Q: The target is a GNAT family N-acetyltransferase from Aeromonadales, with this sequence: MYSSRNYQETDFSSLELIYHDSVMGQGRRGYSDEQVQVWAAFPYLFRDDFSRLVRSGYTRVMTLHNIPVAFATLTPDNCVALVYVLAEHSGRGLAGRLCEEMEREARRRGVRCLTTDASVLSRPMFEQRGFRLVDQQQVHKAGLSFTRFIMEKKLD

The starting design is a 72-residue minibinder: PRPGETEEEQAARQKKELKALAKENPRKLEEIKRELGGDYYARKDALRALQDDFYRQLRELFPDDNNPEIPF

In silico complex, binder last:
């Protein structure tokens, strides 16, 4: 039975693993081998930036038998900036459950708009949660280009 | 960049070498998983070491890429 809790500092290396495993195990469904490697490397290439993102935000960790298997982060400016699930636990609705927790926190903050920067792979999940596409951007890294989908959800 | 290398030659070399790294890293990852099995905690440290080495190689290949922006 999966349960969620607040991030603890002892979780950090597990979050690095979840991010990397999720991208390596699922990313090929929408991205080239090269794109997957560069994307998966982010927590290691920019460890301090990843750490600040996780620690400055509302970060929830989902566990199975006390082992972290997924996490999500809502930033102070109400962006769902991270949603990652271990590949072997994918396809079970965990990303959507974490996104719902991010939405509940945003509503608790009293904000009227929630944003996210989605991949080809995460966009369908966000659409199911009521996000809509508002823009597209190109992100350039290591000689590669990634199309990022800027999405918003209005909260009542 | 290397002495005497044009920007076009550098980009071609970088693309070729990234392709090779992108092939090798998943192979090494699978070897670690095979050797250590499904034990989450035993694999965690070995996978981190592999990715630190890959990160070092990627940094060396693209030394001017300092943009910390997550693609997603």
């Amino acid at each position: 039975m999966y349960s969620s809790r607040n991030y603890q500092e002892t979780d950090f290396s597990s979050l690095e693993l979840i991010y990397h495993d999720s991208v390596m195990g699922q990313g090929r469904r929408g991205y080239s081998d090269e794109q997957v490697q560069v994307w998966a490397a982010f927590p290691y290439l920019f460890r301090d930036d990843f750490s600040r993102l996780v620690r400055s935000g509302y970060t929830r960790v989902m566990t199975l038998h006390n082992i972290p298997v997924a996490f999500a982060t809502l930033t102070p400016d109400n962006c769902v900036a991270l949603v990652y699930v271990l590949a072997e636990h994918s396809g079970r609705g965990l990303a959507g459950r974490l996104c719902e927790e991010m939405e509940r926190e945003a509503r608790r903050r009293g904000v009227r708009c929630l944003t996210t920067d989605a991949s080809v792979l995460s966009r369908p999940m966000f659409e199911q949660r009521g996000f809509r596409l508002v823009d597209q951007q190109q992100v350039h890294k290591a000689g590669l280009s990634f199309t990022r989908f800027i999405m918003e959800k209005k909260l009542d | 960049p290397r002495p005497g290398e044009t920007e076009e030659e550098q980009a071609a070399r970088q693309k070729k070498e990234l392709k090779a790294l992108a092939k090798e890293n998943p192979r090494k990852l699978e070897e670690i998983k095979r050797e250590l099995g499904g034990d989450y905690y035993a694999r965690k440290d070995a996978l981190r070491a592999l990715q630190d080495d890959f990160y070092r190689q990627l940094r060396e290949l693209f030394p001017d890429d300092n943009n910390p922006e997550i693609p997603f």

A: Every structure and every change in binding discussed here is a computational prediction, not a measurement.

Q: The starting design is the template until a mutant beats it. Binder Tyr40, on the second helix, hydrogen-bonds to target Ser14 and rests against Leu17 and Ile67. Does Y40F leave affinity intact?

A: No, predicted affinity drops sharply, and the mutant cannot be placed reliably on the target. Phenylalanine keeps the ring but lacks the hydroxyl, which suggests that hydrogen bonding here helps seat the helix.

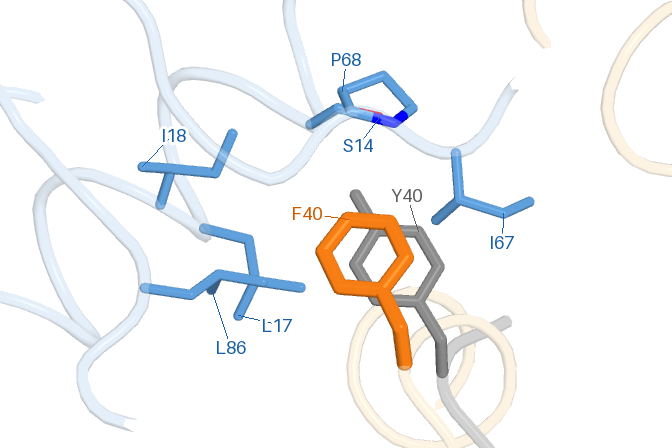
Y40F is shown near target Ser14, Leu17 and Ile67, with the old side chain gray, the new one orange and target residues blue. Only one of the repeated predictions is pictured each time, with dashes for its possible hydrogen bonds; a bond that most other predictions lack is treated as absent in the text.

Q: Further along that helix, Tyr55 leans on target Leu45. Is Y55A better, worse or a tie?

A: Much worse in the prediction, with no trustworthy bound arrangement. Alanine removes the whole ring, and this template may depend on the nonpolar surface it supplies.

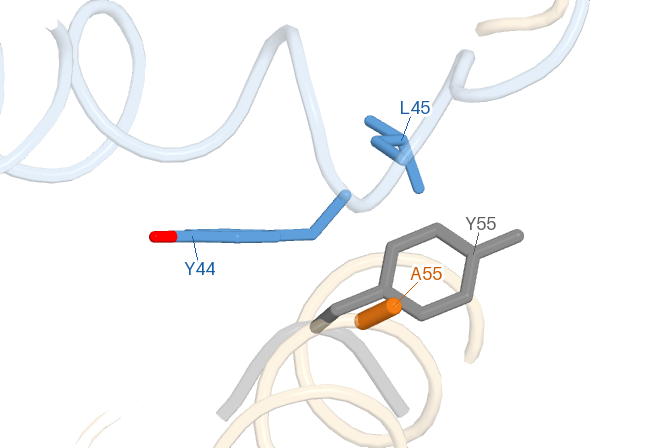
Y55A is shown beside target Tyr44 and Leu45.

Q: Binder Tyr41 has no consistent partner, while Lys44 hydrogen-bonds to target Ser13 and touches Leu17. What's the likely effect of Y41L with K44R?

A: Likely a large loss in binding. The modelled complex is too uncertain to show new contacts, and neither swap can be blamed individually.

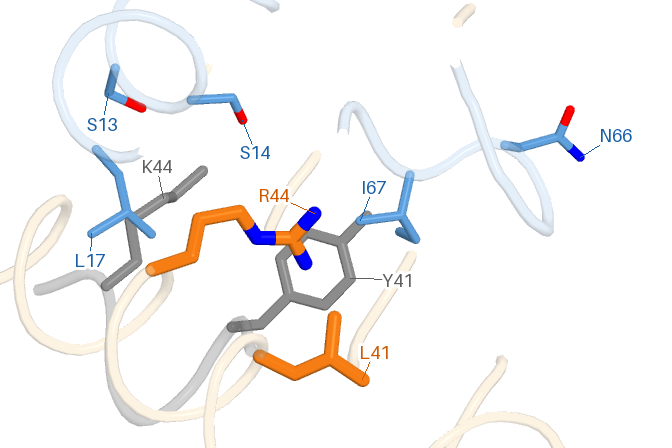
Y41L and K44R are shown with target Ser13, Ser14, Leu17 and Ile67.

Q: On the binder's first helix, Lys19 lies against target Glu34. Would K19R disrupt binding?

A: No, predicted binding looks undisturbed, and the template stays. Arginine adds a salt bridge to Glu34, but binder Pro26 and Phe54 lose contact with target Gln37 and Ala41, respectively. The gain and losses may cancel.

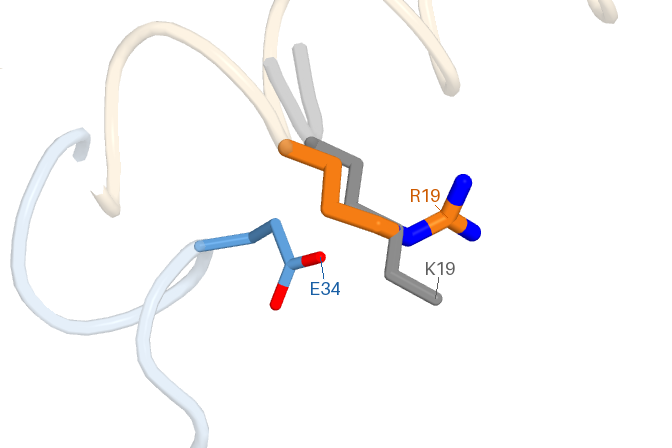
K19R is shown next to target Glu34.

Q: In the binder's tail loop, Pro68 touches target Phe46 and Asp49. Binder Ile70 meets target Tyr19 and Phe42, and its backbone hydrogen-bonds to Arg148. What do P68R and I70L mean for target engagement?

A: Probably far weaker engagement, with no dependable placement. Losing proline's rigidity could loosen the tail, or leucine's different branching could fit poorly, but this mutant cannot separate the two.

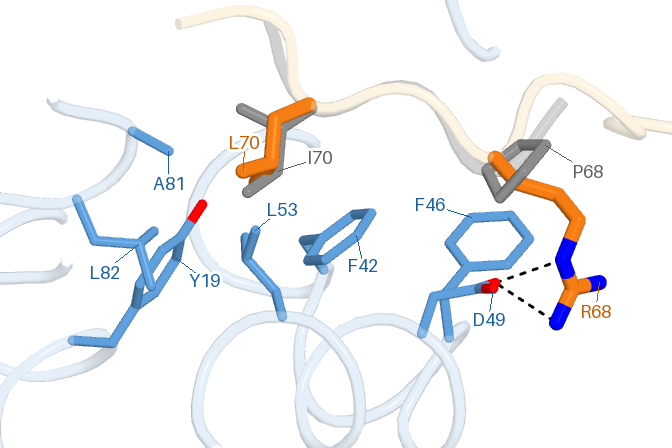
P68R and I70L are shown among target Tyr19, Phe42, Phe46 and Asp49.

Q: Lys33, on the binder's first helix, only grazes target Asp21, and binder Tyr41 has no regular contact. Does K33R with Y41F leave affinity intact?

A: No, computed affinity falls steeply and the binding geometry becomes uncertain. Both swaps are conservative, and the sparse original contacts don't explain the loss.

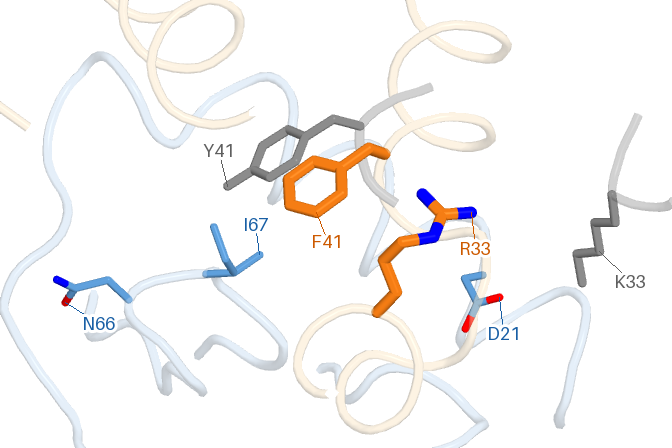
K33R and Y41F are shown with target Asp21, Asn66 and Ile67.

Q: Leu18, on the binder's first helix, touches target Glu34 and Leu144. The binder's last residue, Phe72, nestles among target Tyr31, Trp39, Ala118, Ser119, Phe146 and Arg148. Is L18N with F72N better, worse or a tie?

A: Far worse, by prediction, and no convincing complex emerges. Both swaps put a small polar amide in place of a hydrophobic group. Emptying the aromatic pocket is a plausible cause, though either swap could contribute.

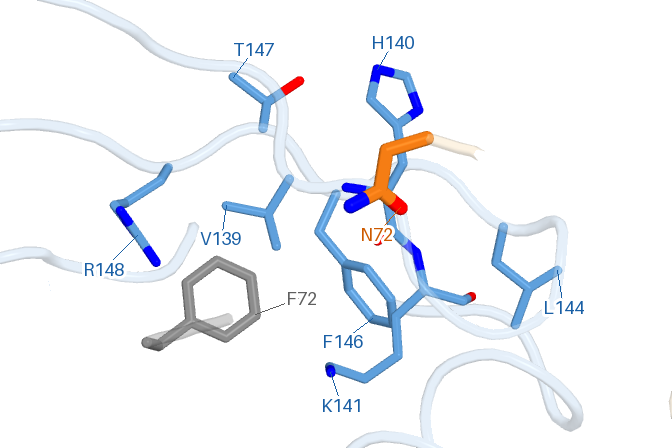
F72N is laid onto the earlier design's pose, near target Leu144, Phe146 and Arg148.

Q: Back to binder Tyr41, which lacks a steady partner, and Ile70, which sits against target Tyr19 and Phe42. What's the likely effect of Y41L with I70M?

A: Likely a large loss in binding, again without a reliable structure. Flexible methionine may anchor the tail less well, but Y41L now appears in two poor mutants and is also a suspect.

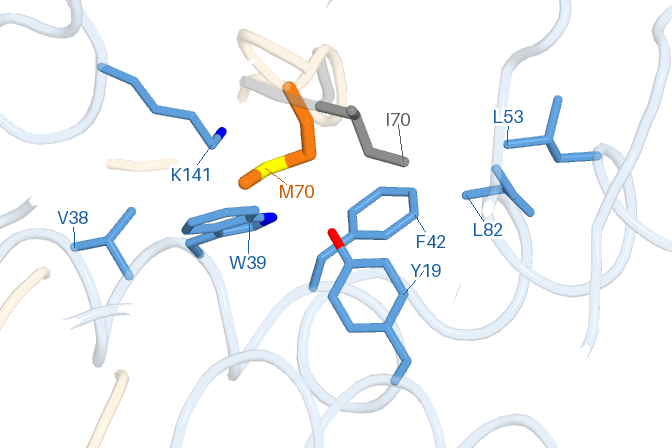
I70M is shown among target Tyr19, Trp39, Phe42 and Leu53.

Q: Binder Lys19 touches target Glu34, and Phe54, on the binder's second helix, covers target Gln37 and Ala41. Would K19Q with F54Y disrupt binding?

A: No, modelled binding is about the same, so the template stays. Both new residues keep the old partners, suggesting that position 19 needs no positive charge and position 54 has room for a hydroxyl.

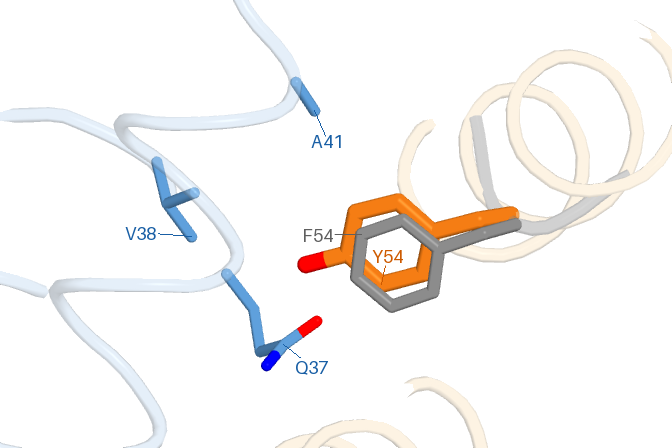
F54Y is shown with target Gln37, Val38 and Ala41.

Q: Pro26, in the binder's first helix, contacts target Met24 and Gln37. Binder Lys44 hydrogen-bonds to target Ser13 and lies along Leu17. How does engagement respond to P26R with K44R?

A: It is probably much stronger, and this mutant becomes the template. Arg26 forms a salt bridge with target Asp33, despite the like charge of target Arg28 nearby. Arg44 spreads over target Ser13, Ser14 and Leu17. Binder Ala22 and Tyr40 also gain hydrogen bonds, to target Gln37 and the backbone of target Pro68, respectively. The new charge pair and the removal of a proline from a helix may both help, though neither swap is isolated. K44R is evidently tolerable, which adds to the suspicion on Y41L.

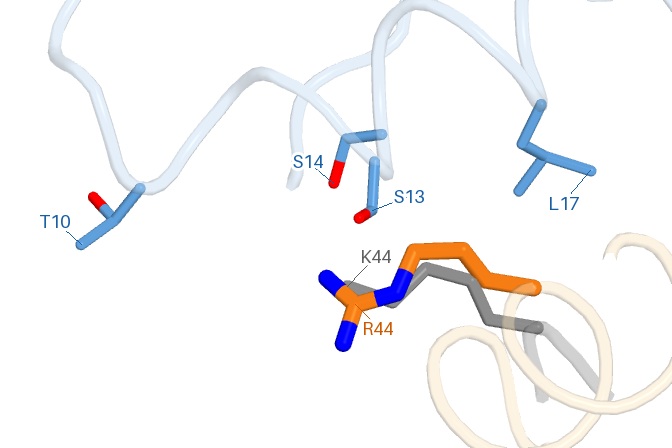
K44R is shown beside target Thr10, Ser13, Ser14 and Leu17.

Q: In this template, Arg43 on the second helix forms a salt bridge with target Asp21. Asp65, in the binder's tail, forms another with target Lys141 and hydrogen-bonds to the backbone of Ala142. Does R43S with D65Q leave affinity intact?

A: No, predicted affinity drops. Ser43 has no lasting contact, Gln65 only brushes target Phe46 and Ala142, and binder Tyr40 loses its hold on target Ser14 and Ile67. Giving up both salt bridges for little in return probably accounts for it.

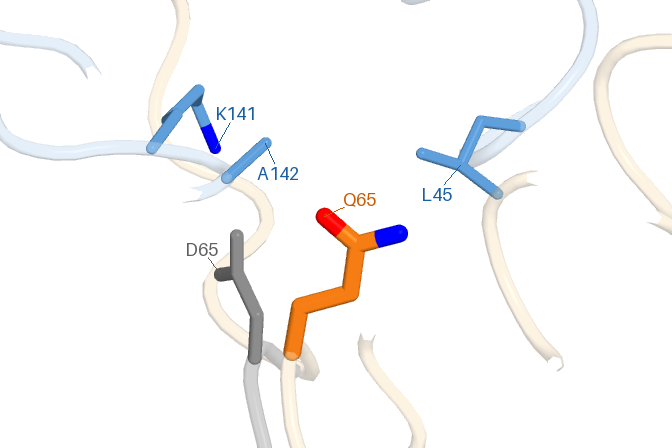
D65Q is shown near target Leu45, Lys141 and Ala142.

Q: Leu47, in the binder's second helix, now touches target Leu17, His20 and Tyr44. Is L47V better, worse or a tie?

A: Better, as computed, and it becomes the template. Valine keeps Leu17 and His20 but lets go of Tyr44. Binder Asp52 gains a salt bridge with target Arg47, and binder Arg26 settles against target Asp33. A shorter nonpolar side chain may let the helix sit more favorably.

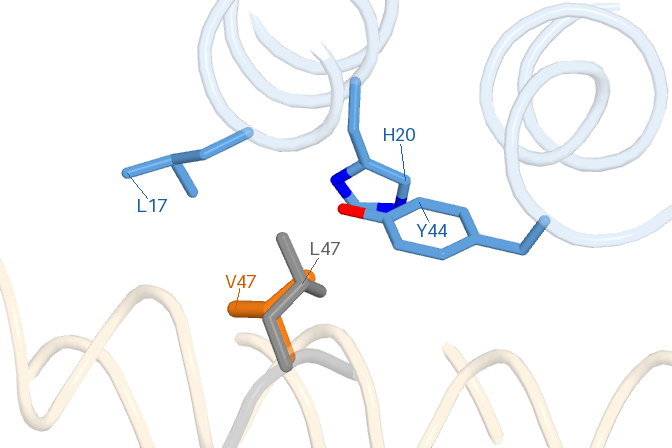
L47V is shown with target Leu17, His20 and Tyr44.

Q: Binder Val47 rests on target Leu17 and His20, and binder Ile70 on target Tyr19 and Phe42. What is the consequence of V47S with I70F for engagement?

A: Probably weaker engagement. Ser47 holds no stable contact, while Phe70 reaches target Phe42, Phe50 and Leu53. Binder Pro71 loses its backbone hydrogen bond to target Arg148, although hydrogen bonds appear elsewhere. The lost nonpolar contact at position 47 is a plausible cause, but this pair alone cannot establish that.

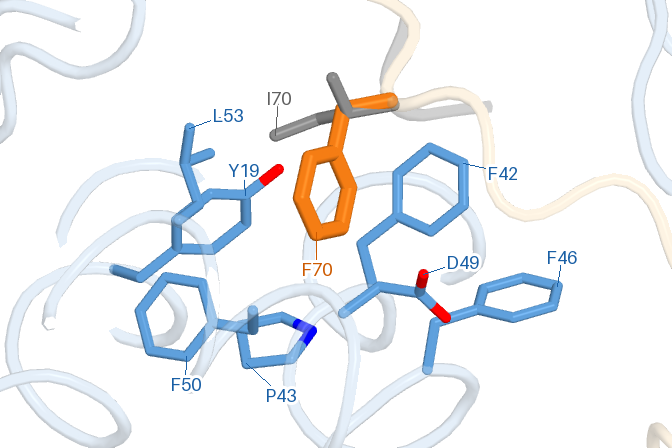
I70F is shown among target Tyr19, Phe42, Phe50 and Leu53.

Q: Would I70F alone, replacing that same isoleucine against target Tyr19 and Phe42, disrupt binding?

A: No, binding looks undisturbed in the model, and the template keeps Ile70. Phenylalanine retains both partners and adds target Phe50 without a clear benefit. The pocket seems to accept a ring, which points to V47S as the liability in the previous mutant.

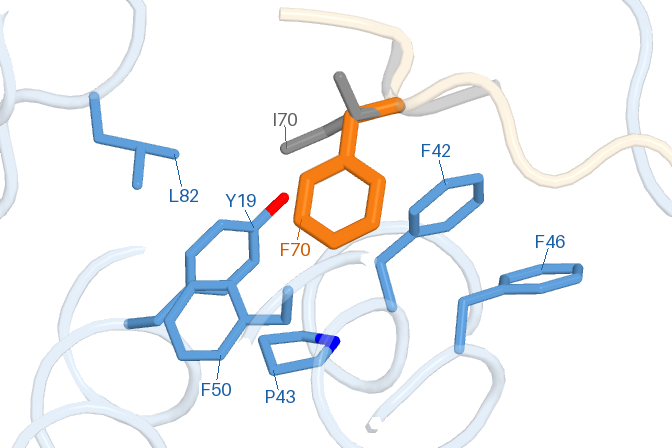
I70F is shown with target Tyr19, Phe42, Phe50 and Leu82.

Q: Binder Arg43 pairs with target Asp21, while binder Tyr55 leans on target Leu45 and hydrogen-bonds to its backbone. What's the likely effect of R43F with Y55A?

A: Likely a gain in binding, and both swaps enter the template. Phe43 trades the salt bridge for nonpolar contact with target Leu17, and Ala55 fits against target Tyr44 and Leu45. Binder Gln51 and Arg59 gain hydrogen bonds to target His20 and the Tyr44 backbone, respectively, and binder Leu18 reaches target Val38.

Y55A alone is heavily penalized in the starting design, so its effect appears to depend on context. Perhaps alanine permits a closer approach once Phe43 or the earlier swaps secure the helix, but neither new swap can take sole credit.

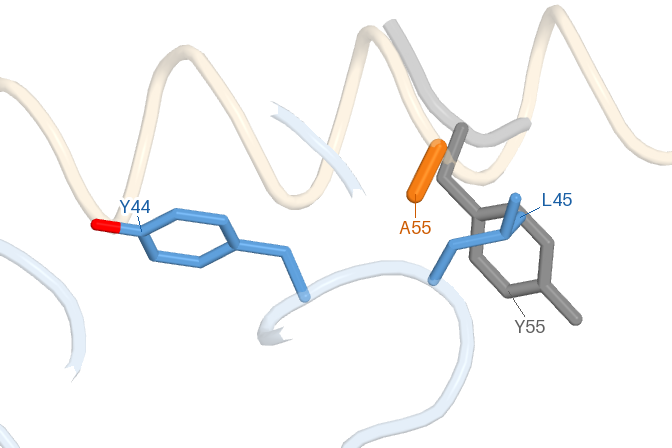
Y55A is shown next to target Tyr44 and Leu45.

Q: Binder Arg26 pairs with target Asp33 close to Arg28, and binder Tyr41 now touches target Ile67. Does R26W with Y41F leave affinity intact?

A: Yes, predicted affinity is intact, and the template stays. Trp26 lies across target Met24, Arg28, Asp33, Val36 and Gln37, while Phe41 keeps target Ile67. Binder Leu18 loses target Val38, and binder Gln51 loses its hydrogen bond to target His20. Broad surface contact and relief of charge repulsion may make up for the missing salt bridge.

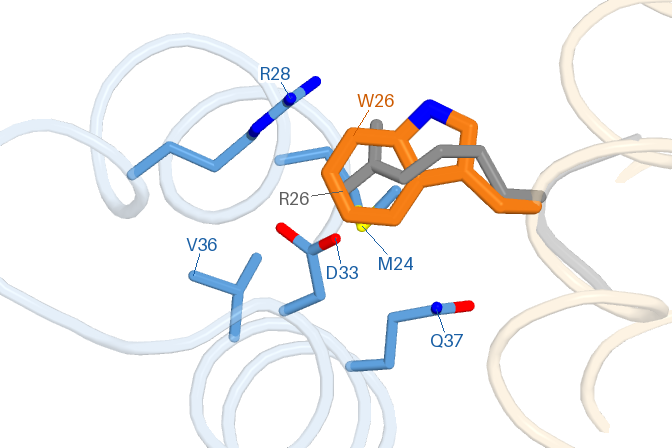
R26W is shown among target Met24, Arg28, Asp33, Val36 and Gln37.

Q: Which design comes out best overall?

A: The template carrying P26R, R43F, K44R, L47V and Y55A. It is predicted to bind far better than the start, and its interface is modelled with confidence. Its sequence is: PRPGETEEEQAARQKKELKALAKENRRKLEEIKRELGGDYYAFRDAVRALQDDFARQLRELFPDDNNPEIPF

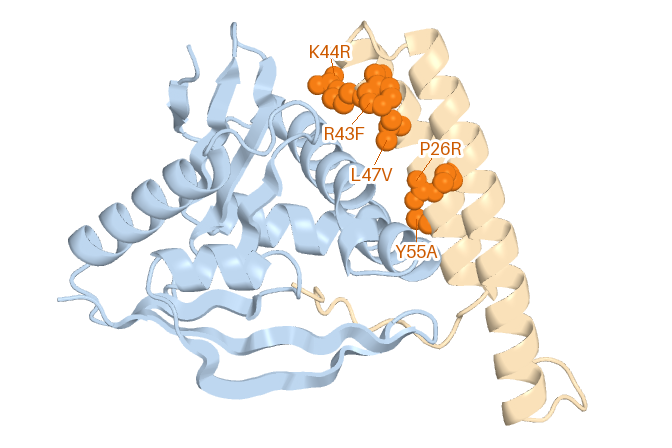
The whole final complex is shown with the target pale blue, the binder pale orange and the side chains that differ from the start as orange spheres.

Q: What does this target want from a binder?

A: The predictions favor a second helix that covers target Leu17 and its neighbors, with tyrosine at binder position 40, a compact nonpolar residue such as valine at 47, and Phe43 and Arg44 alongside, though those two are only seen in paired swaps. Binder Arg48, Gln51, Asp52 and Arg59 add polar contacts. Position 54 accepts phenylalanine or tyrosine, while alanine at 55 is supported only in the later template with Phe43.

On the first helix, they favor keeping Leu18 and placing arginine or tryptophan at 26, whereas 19 accepts lysine, arginine or glutamine. In the tail, they favor Asp65 and Glu69 opposite target Lys141 and Arg148, isoleucine or phenylalanine at 70, and Phe72 in the aromatic pocket.

The clearest things to avoid are removing the binder's Tyr40 hydroxyl, putting serine at 47 and trimming Tyr55 with no other change. L18N, K33R, Y41L, R43S, D65Q, P68R, I70L, I70M and F72N also call for caution, although their predicted losses all come from double mutants.